# Reading a minibinder's interface with an Alicyclobacillus thioesterase

The target is a thioesterase from Alicyclobacillus: MTTKTQIEILVRSTEIDVNGHVNNAKYLEYLEWGREDWYEQLGLDYQTLKDMDIVTVVAHISADYKAEAIQNDRLRIITWLDSVRNTSMTMKQTINNQHDVVVLEATVVIVTVSASSHEKIRVPDQIRSLV

The starting binder has 75 residues: SLLEEILERLNEALEIVGKAYVAAKRRLKRAGASQEVHDAVRKAYAEIMKKLLGMSAEVRELIEEERARSGGHHQ

Backbone model:
């Protein structure tokens, strides 16, 4: 049973491009905040993982932009673990607006690496057991 | 197999320790605990998890050795 986590952000004027819509690169930042929250909820923030000799590296992000977002939209970033391989895992994320319209769907491939040796390592069992 | 059962118990231990750590972090935050206390608790958790993960790795190695001796029967 995969735990889904959620954060909400308010789109502010500084996030809008000249066309009145959220900049595409900004969505990647929202997705990153969503993944940071997912890790935090599991007690696996960056420093904790590093103390365990583990670093996560994003190897791939794909995103399908389904609808536009504008100033004052309330976006919910939903994050969950989709699958785990030996040294990598796949997370899925969606961004929905306040009307439950899907704004963006994303797939993120993350590789686990030893902080000290820089080699790929098995995804930690406490993550693997979530799926 | 016995080794697979042991691995499952280790996974359960990881989950229990992880949940305990998350609860401890939240309690420390509400209490306004110092960064030094937060760091000490985090490091203790990380040490425990490294040991448990190391034990799991050793058990997985034994499983692979057993499978190699028996001709590779596995899923």
């Amino acid at each position: 049973m995969t735990t889904k986590t959620q954060i909400e952000i308010l789109v502010r004027s500084t996030e809008i491009d000249v066309n009145g819509h959220v900049n595409n690169a900004k969505y990647l930042e929202y997705l990153e905040w969503g993944r940071e929250d997912w890790y935090e909820q599991l007690g696996l923030d960056y420093q904790t993982l590093k103390d365990m000799d583990i670093v996560t590296v994003v190897a791939h992000i794909s995103a399908d932009y389904k609808a536009e977002a504008i100033q004052n939209d309330r976006l919910r970033i939903i994050t969950w673990l989709d699958s785990v391989r030996n040294t990598s895992m796949t997370m899925k994320q969606t961004i929905n607006n306040q009307h439950d319209v899907v704004v963006l769907e994303a797939t993120v491939v993350i590789v686990t690496v030893s902080a000290s040796s820089h080699e790929k390592i098995r995804v930690p069992d406490q993550i693997r057991s979530l799926v | 197999s016995l080794l697979e059962e042991i691995l499952e118990r280790l996974n359960e231990a990881l989950e229990i320790v992880g949940k305990a750590y998350v609860a401890a972090k939240r309690r420390l935050k509400r209490a306004g605990a110092s960064q030094e206390v937060h760091d000490a608790v985090r490091k203790a958790y990380a040490e425990i998890m490294k040991k448990l993960l190391g034990m799991s790795a050793e058990v997985r190695e034994l499983i692979e050795e057993e499978r190699a001796r028996s001709g590779g029967h596995h899923q």

Two binder helices face the target's stretch from Glu40 to Ile54 and a second patch from Arg122 to Gln126, a site mixing acidic and hydrophobic side chains. All structures here are models, so every effect on binding is a prediction, not a measurement. Each candidate is compared with the reference, the best design so far.

## 1. Binder positions 14 and 42

Leu14 rests against target Asp125, while Arg42 lies along target Gln47 and Thr48 and pairs with Asp51. What happens with tyrosine in place of both?

The calculation strongly disfavors this candidate and finds no reliable placement. Losing the salt bridge or adding bulk could each be responsible.

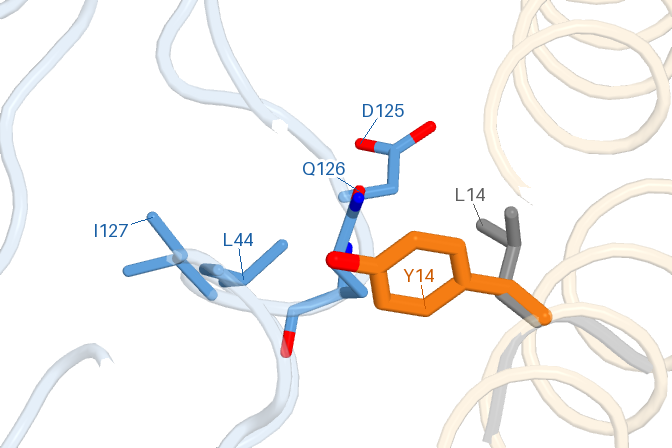
Tyrosine in place of Leu14, overlaid on the reference pose near target Asp125 and Gln126, with the old side chain gray, the new orange and target residues blue. In every panel, a dashed line is a polar contact in that particular model; the discussion ignores those that don't recur across predictions.

## 2. Binder position 25

Lys25 forms a salt bridge with target Glu40. Can histidine take its place?

The mutation is heavily disfavored, and the docking becomes uncertain. Shorter and mostly neutral, histidine probably cannot maintain the charge pair.

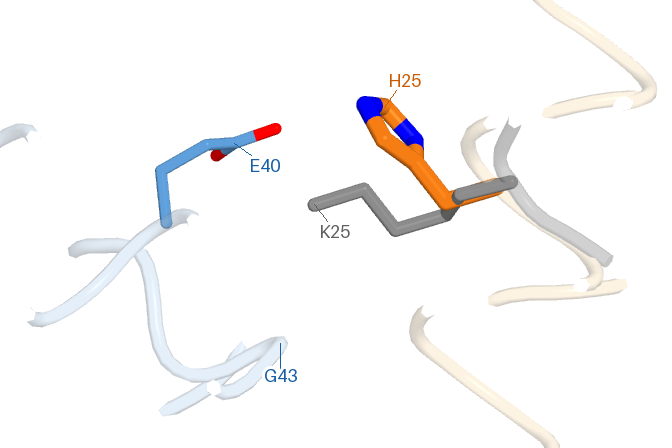
Histidine in place of Lys25, overlaid on the reference pose near target Glu40 and Gly43.

## 3. Binder position 60

Arg60 pairs with target Asp125 but also lies against the positive target Arg122. How does glutamate fare in its place?

It is strongly disfavored, with no dependable pose. Pairing with Asp125 apparently matters more than relieving repulsion from Arg122.

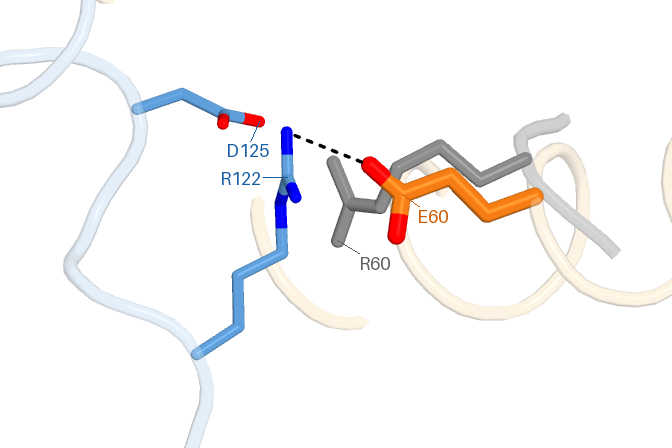
Glutamate in place of Arg60, with target Arg122 and Asp125.

## 4. Binder position 11

Asn11 only grazes target Asp125. What does leucine do in its place?

The calculation favors it, making this the reference. Leu11 packs against Asp125, and binder Lys25 gains a salt bridge to target Asp45. Leucine probably covers the aspartate's carbon atoms better, and it suits a helix better than asparagine.

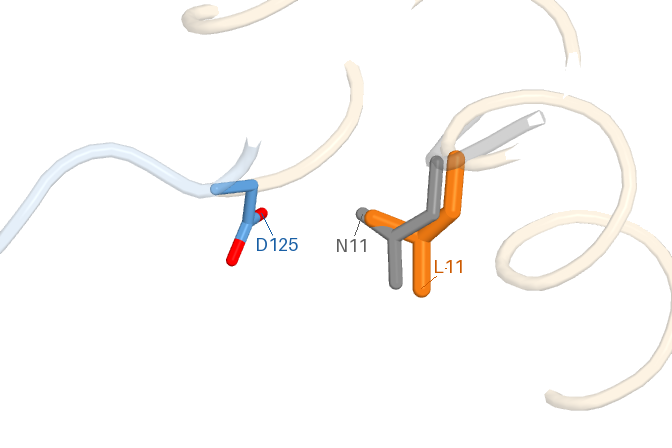
Leucine in place of Asn11, with target Asp125.

## 5. Binder position 46

Ala46 sits against target Asp51. What follows from glutamate in its place?

This candidate is strongly disfavored and has no settled placement. A longer, negative side chain likely crowds and repels Asp51.

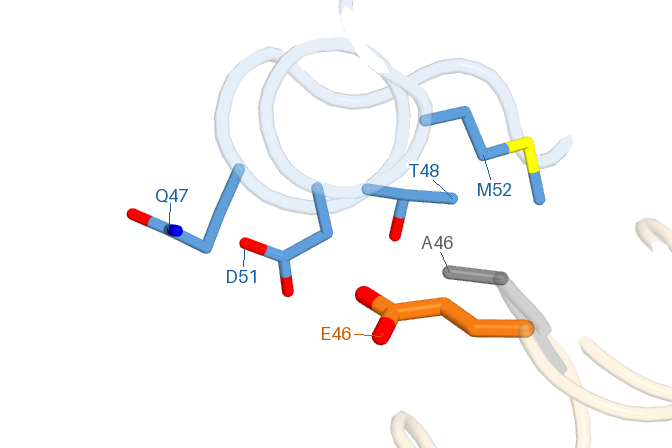
Glutamate in place of Ala46, with target Asp51 and Met52.

## 6. Binder position 22

Val22 touches target Leu42. Does isoleucine in its place change anything?

The calculation is essentially indifferent, so valine stays. Ile22 also reaches target Gly43, but binder Lys25 loses its bridge to target Asp45, and the effects may cancel.

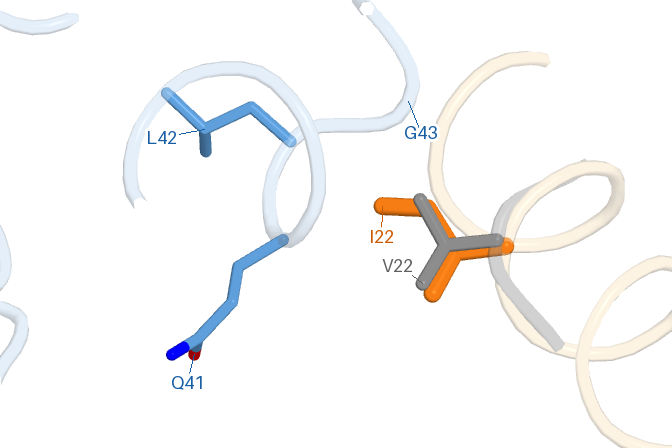
Isoleucine in place of Val22, with target Leu42 and Gly43.

## 7. Binder positions 14, 42 and 60

Leu14 now touches target Asp125 and Gln126, while Arg42 and Arg60 pair with target Asp51 and Asp125. What about histidine in place of Leu14, methionine in place of Arg42 and asparagine in place of Arg60?

The combination is heavily disfavored, leaving the pose in doubt. Removing the arginines' charges is a plausible cause, though no mutation is isolated.

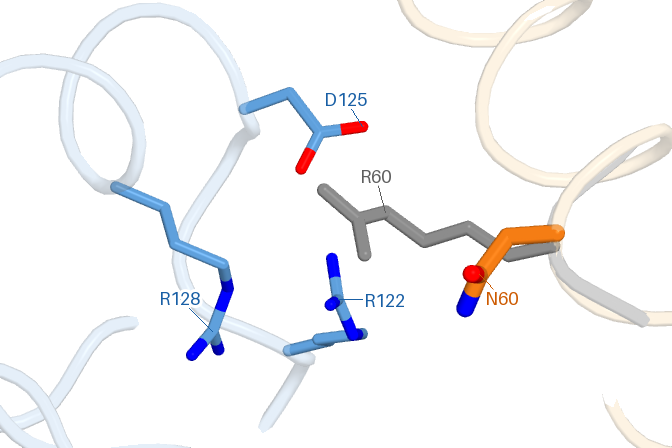
Asparagine in place of Arg60, overlaid on the reference pose near target Arg122 and Asp125.

## 8. Binder positions 20, 56 and 57

Ser56 hydrogen-bonds to target Asp125; Ala20 and Ala57 make no lasting target contact. What comes of serine in place of Ala20, alanine in place of Ser56 and glutamate in place of Ala57?

The calculation strongly favors the set, which becomes the reference. Ser20 stays clear of the target, Ala56 brushes target Asp125, and Glu57 brushes target Arg122. Binder Tyr21 gains packing on target Thr48, while binder Leu14, Val22 and Tyr45 lose contact with target Asp125, Leu42 and Thr48, respectively. These shifts do not explain so large a gain, and no single mutation can claim it.

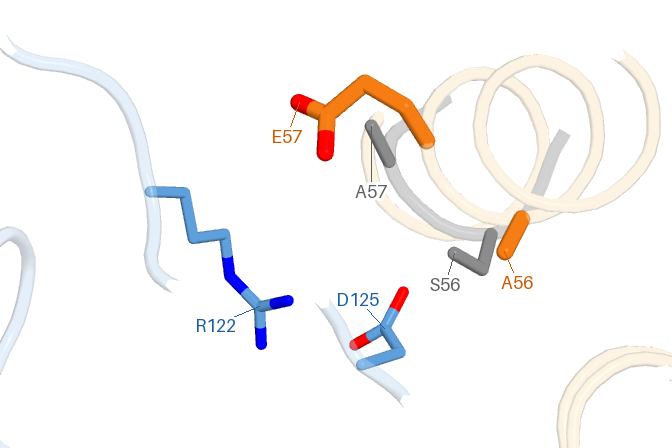
Alanine in place of Ser56 and glutamate in place of Ala57, with target Arg122 and Asp125.

## 9. Binder positions 46, 53 and 56

Ala46 meets target Asp51, Leu53 covers target Pro124 through Gln126, and Ala56 skims target Asp125. How do phenylalanine in place of Ala46, methionine in place of Leu53 and proline in place of Ala56 fare?

They are strongly disfavored, and no trustworthy pose emerges. The ring may crowd Asp51, and proline may distort the second helix.

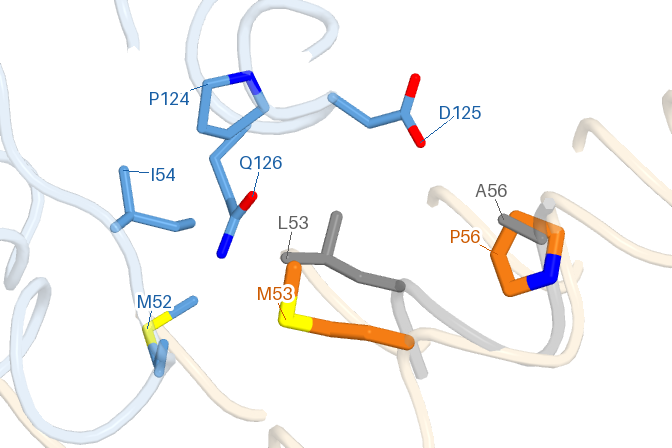
Methionine in place of Leu53 and proline in place of Ala56, overlaid on the reference pose near target Pro124, Asp125 and Gln126.

## 10. Binder positions 46 and 53

With those same contacts in play, what about proline in place of Ala46 and phenylalanine in place of Leu53?

The calculation heavily disfavors the pair and cannot place the binder with confidence. Proline lacks the backbone hydrogen a helix needs, and phenylalanine may fit poorly; either could be the cause.

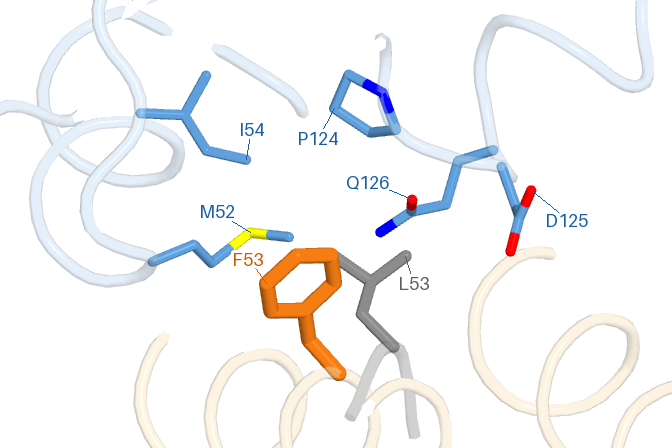
Phenylalanine in place of Leu53, with target Met52, Pro124, Asp125 and Gln126.

## 11. Binder position 27

Arg27 has no persistent target contact. What does glutamate in its place do?

It is neither favored nor disfavored, and arginine stays. Glu27 also makes no lasting contact, probably explaining why the charge reversal matters little.

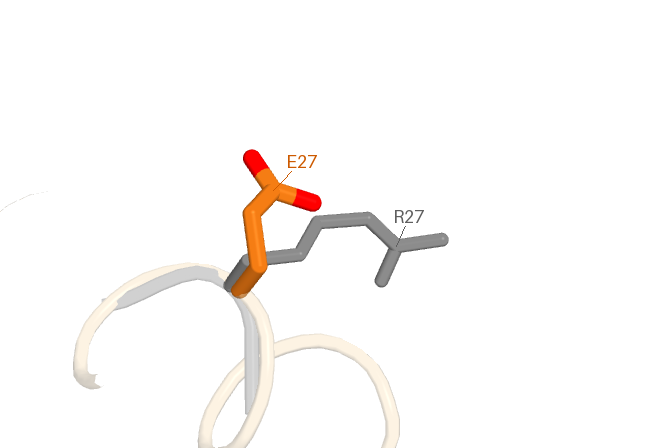
Glutamate in place of Arg27, with no target residue close enough to draw.

## 12. Binder positions 11, 14 and 42

Leu11 touches target Asp125, Leu14 touches target Gln126, and Arg42 pairs with target Asp51. What happens with phenylalanine in place of Leu11, methionine in place of Leu14 and lysine in place of Arg42?

This candidate is strongly disfavored, its placement unresolved. Keeping the positive charge is not enough here, perhaps because arginine's shape matters or because the leucines fit better than their replacements.

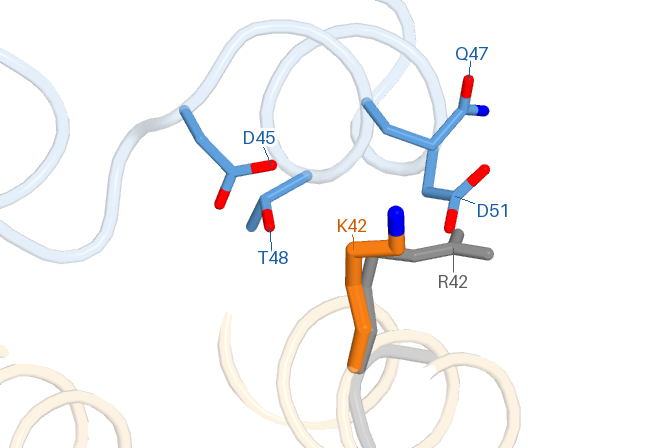
Lysine in place of Arg42, overlaid on the reference pose near target Gln47, Thr48 and Asp51.

## 13. Binder position 21

Tyr21 lies against target Gly43 and Thr48 and hydrogen-bonds to the latter. Can glutamine serve in its place?

The calculation disfavors it. Gln21 keeps the hydrogen bond and the Gly43 contact but loses packing on Thr48, suggesting that tyrosine's broad ring contributes alongside its hydroxyl.

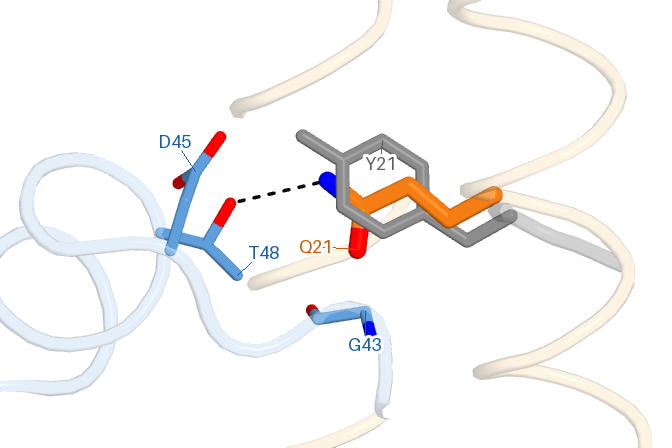
Glutamine in place of Tyr21, with target Gly43 and Thr48.

## 14. Binder positions 11, 21 and 53

Leu11 meets target Asp125, Tyr21 meets target Gly43 and Thr48, and Leu53 spans target Pro124 through Gln126. What about methionine in place of Leu11, histidine in place of Tyr21 and tyrosine in place of Leu53?

Together they are heavily disfavored. Met11 still touches Asp125, and His21 keeps the packing but hydrogen-bonds to the Gly43 backbone instead of Thr48. Tyr53 loses Gln126, while binder Met49 gains target Leu44. These modest shifts leave the large drop unexplained.

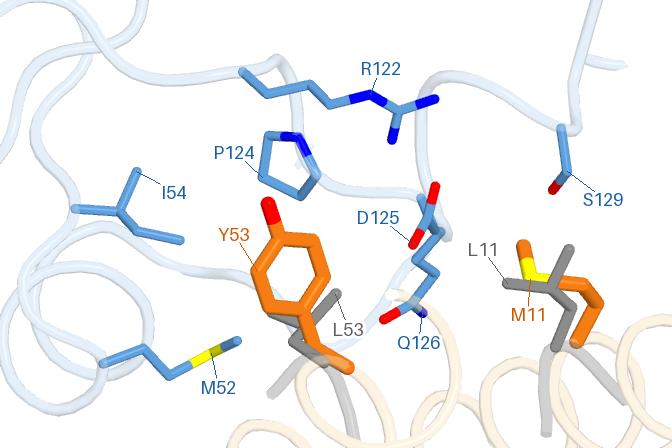
Tyrosine in place of Leu53 and methionine in place of Leu11, with target Pro124, Asp125 and Gln126.

## 15. Binder position 25

Lys25 now bridges target Glu40 and Asp45. How does aspartate fare in its place?

The calculation strongly disfavors it. Asp25 holds no lasting target contact. Like histidine, it lacks the reach and positive charge these carboxylates appear to need.

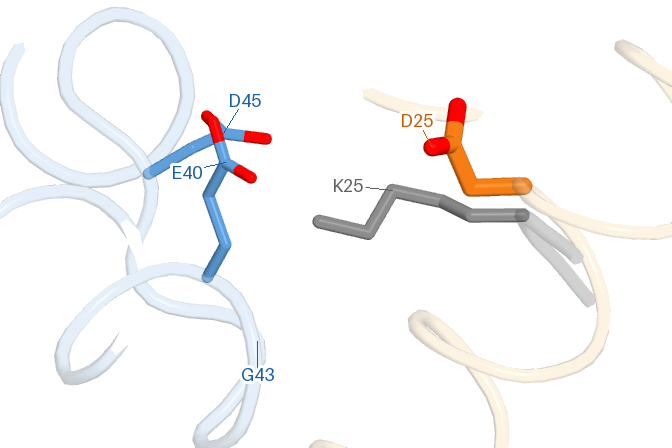
Aspartate in place of Lys25, with target Glu40 and Asp45.

## 16. Binder positions 50 and 57

Lys50 rests on target Met52, and Glu57 skims target Arg122. What follows from threonine in place of Lys50 and lysine in place of Glu57?

The pair is favored and becomes the reference. Thr50 only brushes Met52, Lys57 has no lasting contact, and binder Leu53 loses target Gln126. The contacts do not explain the gain, although Glu57 is evidently dispensable in this combination.

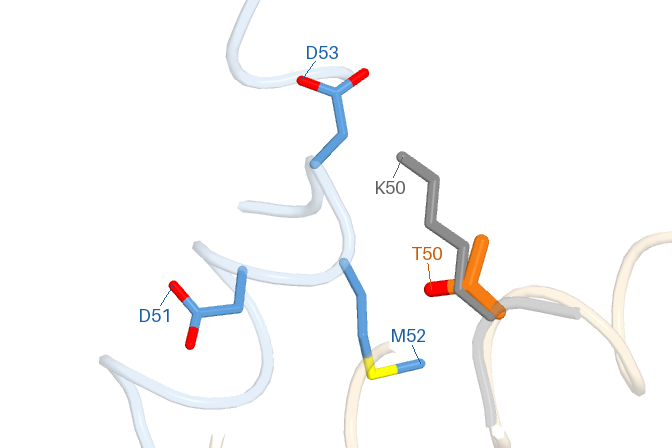
Threonine in place of Lys50, with target Asp51 and Met52.

## 17. Binder positions 14, 21 and 60

Leu14 touches target Gln126, Tyr21 hydrogen-bonds to target Thr48, and Arg60 pairs with target Asp125. What about phenylalanine in place of Leu14, leucine in place of Tyr21 and histidine in place of Arg60?

The calculation strongly disfavors this set. Phe14 adds target Leu44 and Met52, and His60 hydrogen-bonds to target Arg122. Binder Leu11 gains target Gln126, while binder Leu53 trades Asp125 for Met52 and Gln126. However, the Thr48 hydrogen bond and Asp125 salt bridge disappear, and the extra packing apparently cannot compensate.

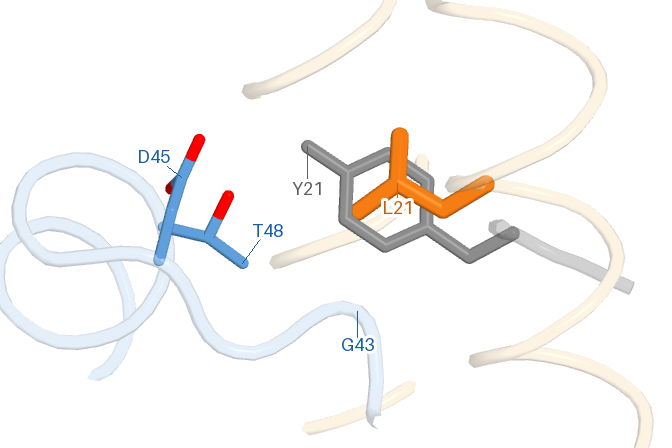
Leucine in place of Tyr21, with target Gly43 and Thr48.

## 18. Binder positions 14, 21 and 25

Leu14 meets target Gln126, Tyr21 meets target Gly43 and Thr48, and Lys25 bridges target Glu40 and Asp45. How do phenylalanine in place of Leu14, glutamate in place of Tyr21 and tyrosine in place of Lys25 fare?

They are heavily disfavored, with no convincing pose. Removing a positive charge and adding a negative one beside an acidic patch probably contributes.

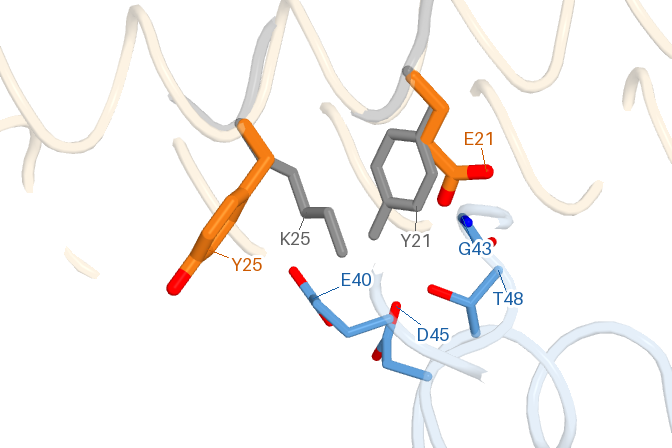
Glutamate in place of Tyr21 and tyrosine in place of Lys25, overlaid on the reference pose near target Glu40, Asp45 and Thr48.

## What this target wants

The best design is candidate 16: SLLEEILERLLEALEIVGKSYVAAKRRLKRAGASQEVHDAVRKAYAEIMTKLLGMAKEVRELIEEERARSGGHHQ

It carries Leu11, Ser20, Thr50, Ala56 and Lys57. The calculation strongly favors it over the start and models its interface with confidence.

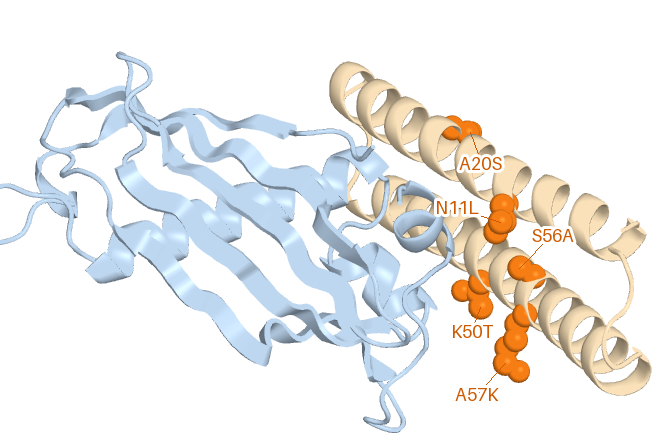
The final complex, with the target pale blue, the binder pale orange and side chains that differ from the start as orange spheres.

The predictions favor long, positive binder side chains facing the target's acids: Lys25 at Glu40 and Asp45, Arg42 at Asp51, and Arg60 at Asp125. They also favor binder Tyr21, which both packs and hydrogen-bonds at target Thr48, and a small Ala46 against target Asp51.

Hydrophobic side chains complete the modeled interface: binder Leu11 and Leu53 on target Asp125, Leu14 on target Gln126, and Met49 on target Met52. The evidence is less direct for binder positions 14, 42 and 53, which change only in combinations, and position 49 is never varied.

The predictions argue against acids at binder positions 25, 46 and 60, and against trading salt bridges or the Thr48 hydrogen bond for extra packing. More tentatively, they discourage prolines in the second helix and aromatic rings in place of the interface leucines.